Mutating a minibinder against an Orbiliaceae profilin

The target is profilin, a small actin-binding protein, from the fungal family Orbiliaceae.

Target sequence: MSWQSYVDTSLLSSHKIDKAAIFSADGESVWATTPGFNITPETVKFFAANYDSLDSFFSKSTNIGEAKYVCIAQEPAGDGAYLRHGKMGVVIIKTKQALIIAHHPDTVERYDATKVTVALATYLTSVGY

Starting binder, an 89-residue minibinder: SKRAIKLAKKIFKEMKPVKGDKKKSKKQAKKIAKKLKKELGDITELVAGMIGNFEYFLATAFSDEEEDEEELEELLEEIIRRILRKRNQ

The predicted pose of the binder on its target:
């Protein structure tokens, strides 16, 4: 299964995630993305570098597209970080080799988006990623 | 913690009357953030940043009248628990 098919089939087809991307864990290489998911390389590297100590996430803001997102939660047991702008949110999960970034629209609740994203992260981990 | 639950409920009650009004939500969020900084005292730059993020969350999330109140209460408790934990570290 290609990296793009993980984005398209595991995330977008759930109808809980409207934009997503998968990067190498260090944030240096894009493996798949949704057209129009405007995340800068600098932002991705910030996520990758600060994931294991989320203090920077909780104290700083991040622009994704034209919207400012702020970290409001750290998910236990590898559920990742959760960033919010209004009713929209972003789930960030770093596995051994991958960094998953999944955006949900204002019509989707955090738990539904997190569950789908965690399911993909769990699968990738189980096959060595 | 009991402190985080009590504070979250208090803040939710303070934001609920302005829910759906963007300007009033921004104003109320600023007031709440200022009170929280005073209540915690001698806070680090990290904790001050976390309170700034909290202010932004309150202003943007409560500006929408259709935002789910149960989800808002859960998020408030999570944010406040994190702030209080880092304040005590």
């Amino acid at each position: 299964m290609s990296w793009q098919s993980y984005v398209d089939t595991s995330l977008l087809s759930s109808h809980k995630i409207d934009k997503a991307a998968i990067f190498s864990a260090d944030g240096e290489s894009v493996w798949a993305t949704t057209p129009g998911f405007n995340i800068t390389p600098e932002t991705v590297k910030f996520f990758a570098a600060n994931y294991d100590s989320l203090d920077s996430f909780f104290s700083k803001s991040t622009n994704i597209g034209e919207a400012k997102y702020v970290c409001i939660a750290q998910e236990p047991a590898g559920d990742g970080a959760y960033l919010r702008h209004g009713k929209m949110g972003v789930v960030i999960i770093k596995t051994k080799q991958a960094l998953i970034i999944a955006h949900h629209p204002d019509t989707v609740e955090r738990y539904d988006a997190t569950k789908v994203t965690v399911a993909l992260a769990t699968y990738l981990t189980s096959v060595g990623y | 913690s009991k402190r985080a639950i009590k504070l979250a409920k208090k803040i939710f009650k303070e934001m609920k009357p302005v829910k759906g009004d963007k300007k009033k939500s921004k104003k109320q969020a600023k007031k709440i953030a200022k009170k929280l900084k005073k209540e915690l005292g001698d806070i680090t730059e990290l904790v001050a940043g976390m309170i700034g993020n909290f202010e932004y969350f309150l202003a943007t999330a409560f500006s929408d009248e259709e935002e789910d109140e149960e989800e808002l209460e859960e998020l408030l408790e999570e944010i406040i628990r994190r702030i209080l934990r880092k304040r005590n570290q």

The site on the target spans a short helical stretch around Phe58, strand residues including Val70, Ile72 and Arg84, and loops carrying Asp55 and Lys87. The binder faces it with its third and fourth helices and the loop between them. Every structure and binding outcome here is computed, not measured. Each round mutates the working design, the best so far, and is compared with it.

Round 1 changes Leu46 to Arg and Asn53 to Ile in the binder's third helix. Leu46 rests against target Asp55, while Asn53 touches target Val70 and hydrogen-bonds to the backbone of Phe58 and Lys60. When you put both into the binder, predicted affinity falls. No reliable pose emerges. Isoleucine cannot make those hydrogen bonds, a plausible cause, though Arg46 may also contribute.

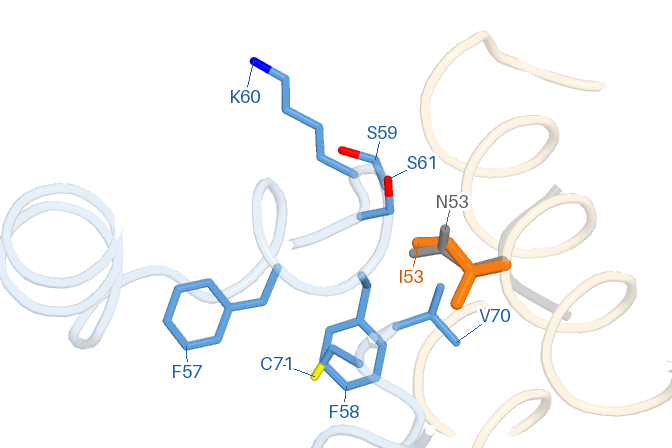
Asn53 to Ile, overlaid on the earlier pose near target Phe58, Lys60 and Val70, with the old side chain gray, the new one orange and target residues blue. In every panel, a dashed line is a polar contact in that particular model; the text goes by what most predictions agree on, which may be fewer bonds.

Round 2 changes Leu75 to Gln and Ile79 to Phe in the fourth helix. Both old residues touch target Ile72, and Leu75 also meets Arg110. This variant's predicted binding is stronger than the working design's, so both mutations carry forward. Gln75 stays against Ile72 and hydrogen-bonds to target Arg84, while Phe79 spreads across target Phe58, Val70 and Ile72. Elsewhere, binder Asn53 gains packing and binder Tyr56 loses its hydrogen bonds. Fuller hydrophobic coverage and the new polar contact could each help, but their shares cannot be separated.

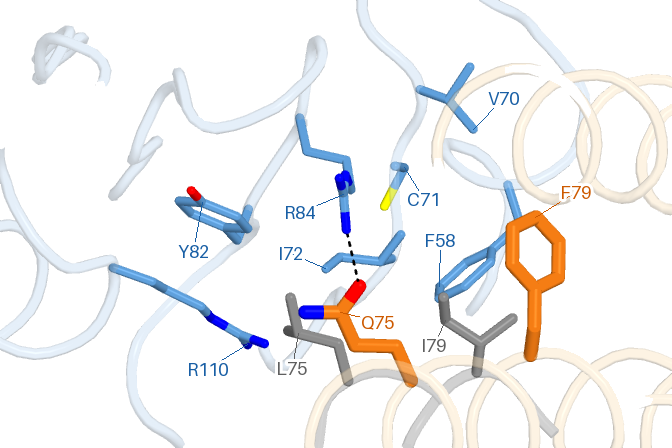
Leu75 to Gln and Ile79 to Phe, with target Phe58, Val70, Ile72 and Arg84.

Round 3 changes Met50 to Leu and Phe79 to Lys. Met50, in the third helix, lies against target Asp55, Phe58 and Ser59, and Phe79 covers the hydrophobic patch. In silico, the pair should lower affinity sharply. The binder cannot be placed with confidence. Burying lysine's charge is probably costly, and the branched leucine may also fit less well than methionine.

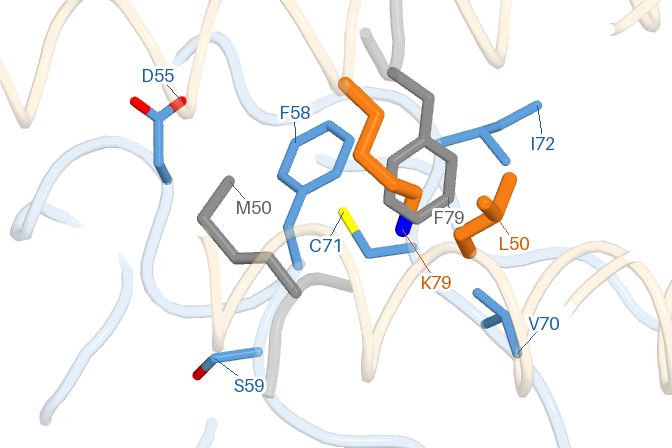
Met50 to Leu and Phe79 to Lys, overlaid on the earlier pose near target Phe58, Val70 and Ile72.

Round 4 changes Asn53 to Phe. The asparagine now hydrogen-bonds to the backbone of target Phe58, Lys60 and Ser61 and touches Val70. With phenylalanine in its place, predicted affinity falls steeply. The pose becomes uncertain, probably because a bulky ring crowds the spot and leaves those backbone groups without a partner.

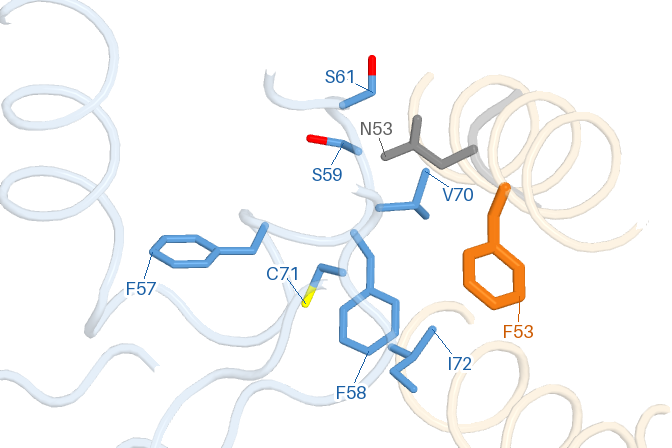
Asn53 to Phe, overlaid on the earlier pose near target Phe58, Ser61 and Val70.

Round 5 changes Asn53 to Tyr, replacing the same backbone contacts. This variant's modelled binding is far weaker than the working design's. Again there is no dependable pose. Tyrosine has a hydroxyl, but it likely sits too far out to stand in for the compact amide.

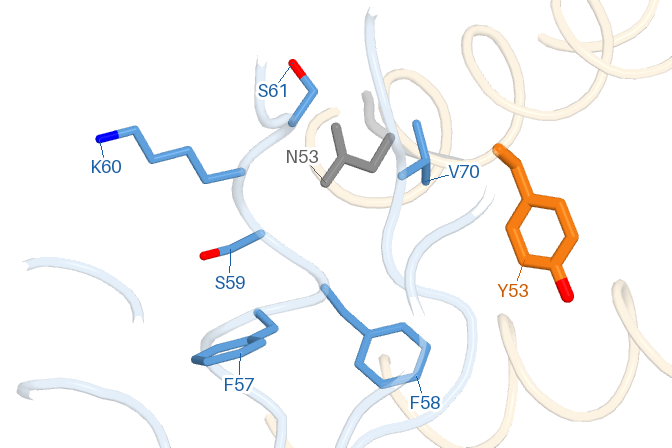
Asn53 to Tyr, overlaid on the earlier pose near target Phe58, Lys60 and Ser61.

Round 6 changes Glu67 to Ala in the binder's loop. The glutamate forms a salt bridge with target Arg84 and leans on Lys87. In silico, this should lower affinity. The complex is poorly defined, which suggests that this basic edge of the site benefits from an acidic partner.

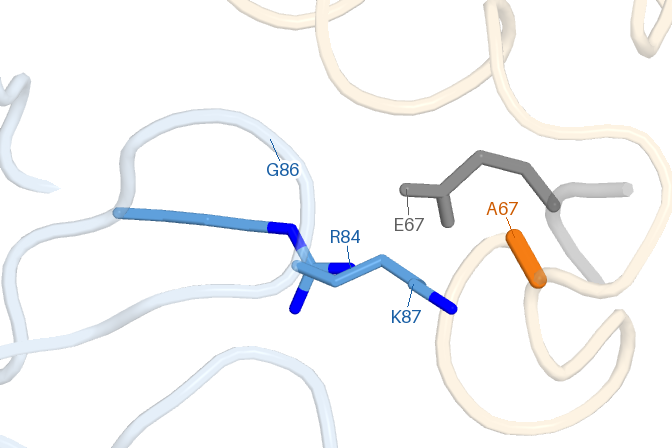
Glu67 to Ala, with target Arg84, Gly86 and Lys87.

Round 7 changes Arg82 to Asp in the fourth helix. The arginine lies against target Phe58, forms salt bridges with Asp55 and Glu75, and hydrogen-bonds to the Gln74 backbone. When you put aspartate here, predicted affinity falls. No trustworthy pose results. A short acid presumably cannot reach those partners and is repelled by the target's carboxylates.

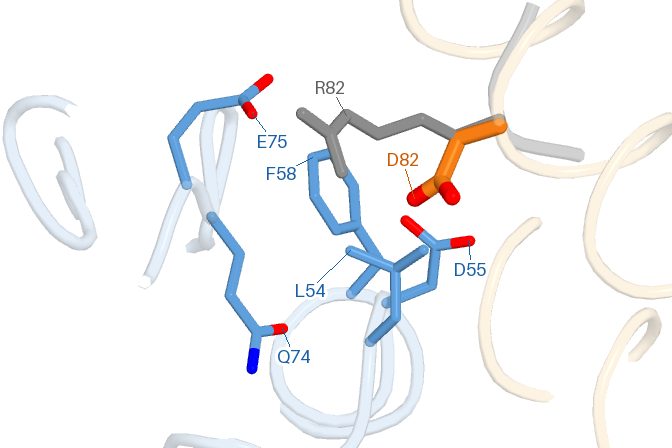
Arg82 to Asp, overlaid on the earlier pose near target Asp55, Phe58, Gln74 and Glu75.

Round 8 changes Arg82 to Gly, removing the side chain behind those same contacts. Computed binding is weaker than the working design's. Placement is again uncertain. Glycine adds no negative charge, so losing arginine's contacts may be enough to explain both results, although glycine can also loosen a helix.

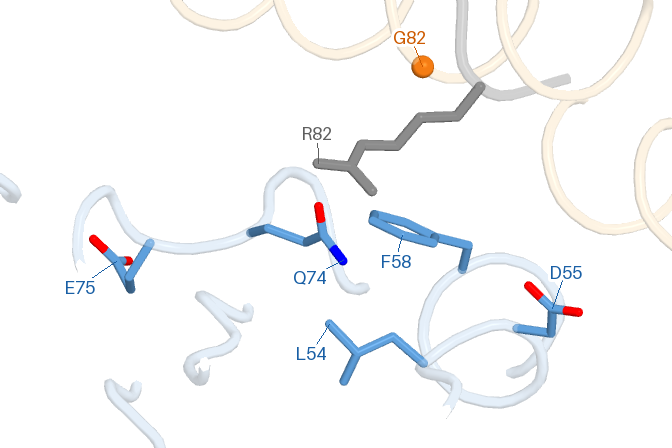
Arg82 to Gly, with target Asp55, Phe58, Gln74 and Glu75.

Round 9 changes Leu72 to Tyr and Phe79 to Met. Binder Leu72, in the fourth helix, only grazes target Arg84, while Phe79 sits on the hydrophobic patch. In silico, the pair should lower affinity. The prediction settles on no firm pose. Methionine may cover the patch less well than a flat ring, or the larger tyrosine may interfere.

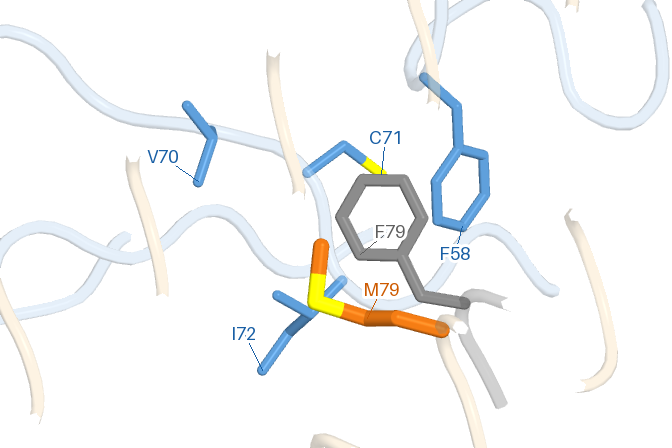
Phe79 to Met, with target Phe58, Val70 and Ile72.

Round 10 changes Gln75 to Arg and Arg82 to Glu. Gln75 touches target Ile72 and bonds to Arg84, and Arg82 pairs with target Asp55 and Glu75. When you put both into the binder, predicted affinity drops sharply. There is no credible pose. Each mutation would place a charge beside a like charge on the target, so either could be responsible.

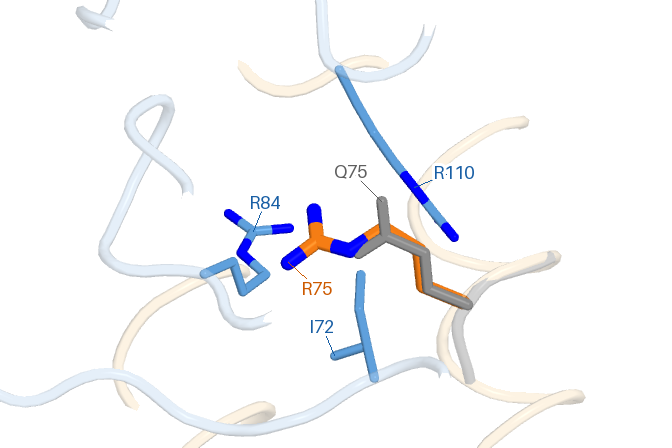
Gln75 to Arg, overlaid on the earlier pose near target Ile72, Arg84 and Arg110.

Round 11 changes Gly49 to Trp in the third helix, where the glycine just brushes target Phe58 and Ser59. The variant's predicted binding is far weaker than the working design's. Its position on the target is unresolved. Glycine probably lets the helix approach closely, leaving no room for an indole ring.

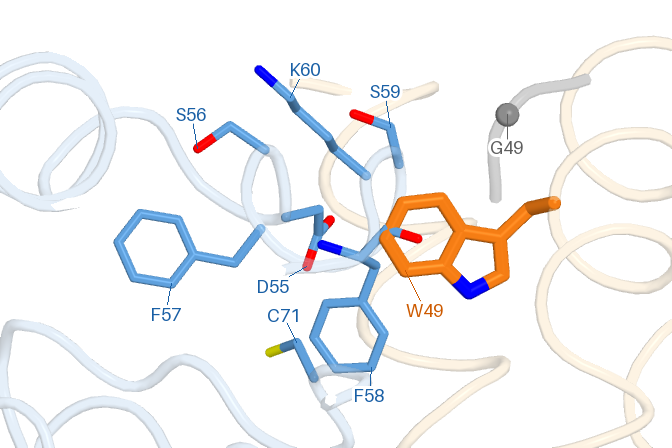
Gly49 to Trp, overlaid on the earlier pose near target Phe58, Ser59 and Lys60.

Round 12 changes Phe79 to Ser, taking the ring off target Phe58, Val70 and Ile72. In silico, this should lower affinity. No convincing pose remains. This mutation isolates position 79, and it suggests that a small polar side chain leaves the patch poorly covered.

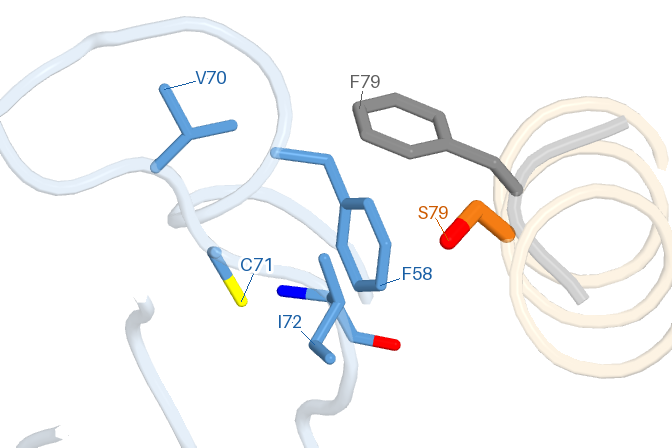
Phe79 to Ser, overlaid on the earlier pose near target Phe58, Val70 and Ile72.

Round 13 changes Glu66 to Gln in the loop, where the glutamate makes only glancing contact with target Lys87. When you put glutamine here, predicted affinity rises, and the variant becomes the working design. Gln66 is just as peripheral, and binder Phe79 loses touch with target Ile72. The contacts do not explain the gain.

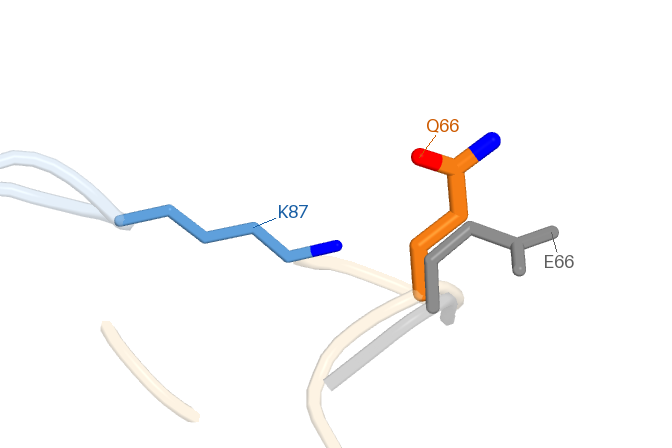
Glu66 to Gln, with target Lys87.

Round 14 changes Gly49 to Met, at the close approach to target Phe58 and Ser59. Modelled binding is far weaker than the working design's. The pose is unreliable. Even a flexible side chain seems too large here, consistent with the tryptophan result.

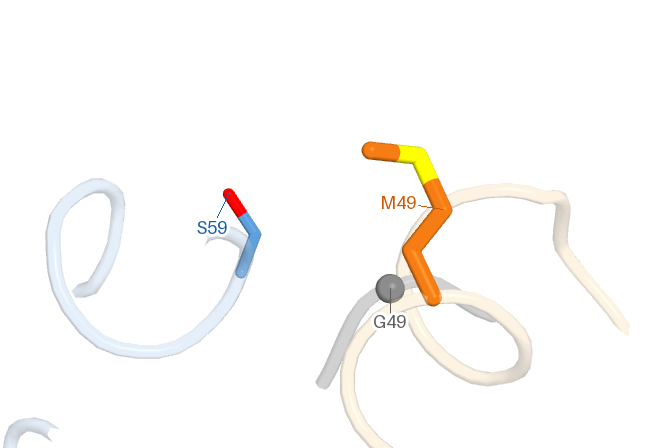
Gly49 to Met, overlaid on the earlier pose near target Ser59.

Round 15 changes Glu78 to Lys and Phe79 to Thr. Glu78, in the fourth helix, sits near the like charge of target Glu75, and Phe79 contacts target Phe58 and Val70. In silico, the pair should lower affinity greatly. No well-defined complex appears. Lysine might relieve the repulsion, so losing the ring is the likelier cause, but Lys78 is not tested alone.

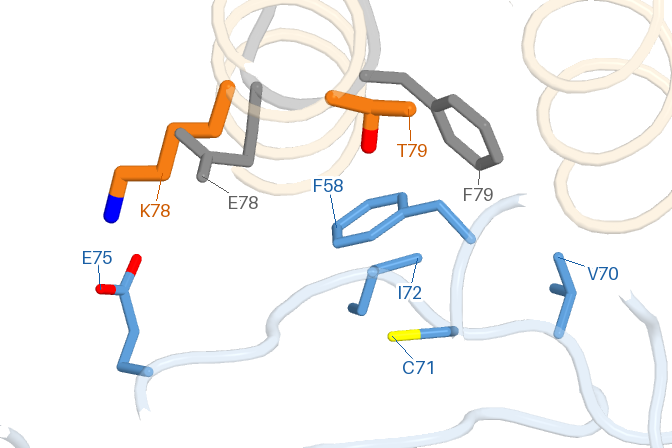
Glu78 to Lys and Phe79 to Thr, overlaid on the earlier pose near target Phe58, Val70 and Glu75.

Round 16 changes Arg85 to Lys late in the fourth helix, where the arginine forms a salt bridge with target Asp55. When you put lysine here, predicted affinity falls. Lys85 keeps the charge but scarcely reaches Asp55, so arginine's length and broad guanidinium group seem to matter.

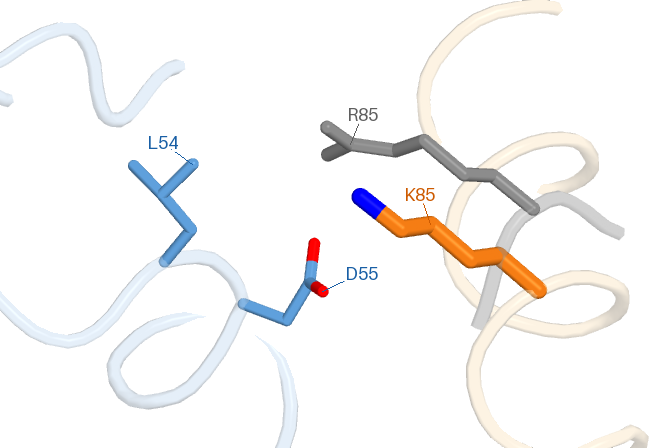
Arg85 to Lys, with target Leu54 and Asp55.

Round 17 changes Lys86 to Gln, also in the fourth helix. The lysine rests on target Asp55 and forms a salt bridge with it. This variant's predicted binding is stronger than the working design's, and the mutation is kept. Gln86 stays against Asp55 and hydrogen-bonds to it. With binder Arg82 and Arg85 already pairing with that aspartate, a neutral donor may ease the crowding of positive charge.

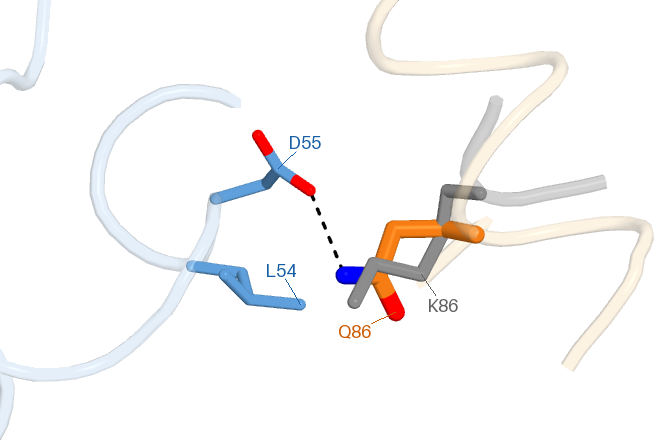
Lys86 to Gln, with target Leu54 and Asp55.

The best design overall carries Glu66 to Gln, Leu75 to Gln, Ile79 to Phe and Lys86 to Gln. It is predicted to bind far better than the start, with a confidently modelled interface.

Final sequence: SKRAIKLAKKIFKEMKPVKGDKKKSKKQAKKIAKKLKKELGDITELVAGMIGNFEYFLATAFSDEQEDEEELEEQLEEFIRRILRQRNQ

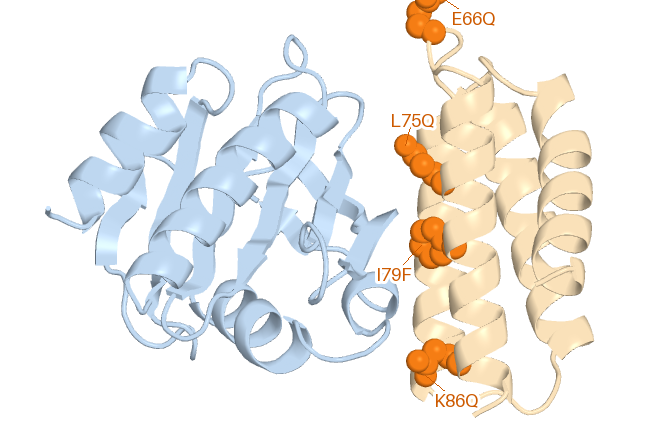
The whole final complex, with the target pale blue, the binder pale orange and side chains that differ from the start as orange spheres.

The predictions favor a binder that covers the target's hydrophobic patch at Phe58, Val70 and Ile72, with an aromatic ring at binder position 79 supported by Met50, Tyr56 and Phe57. Along the third helix, they favor glycine at 49 for close approach and asparagine at 53 to bond with the target backbone.

Around the patch, they favor matched polar partners. Binder Arg82 and Arg85 pair with target Asp55, with neutral Gln86 alongside. Binder Asp64 and Glu67 meet the target's basic edge at Arg84 and Lys87, and binder Gln75 bonds to Arg84. Glutamine is also preferred at 66, for unclear reasons. The changes to avoid, by these predictions, are bulk at 49 or 53, a small polar residue at 79, removing the acid at 67, and shortening the arginines at 82 and 85.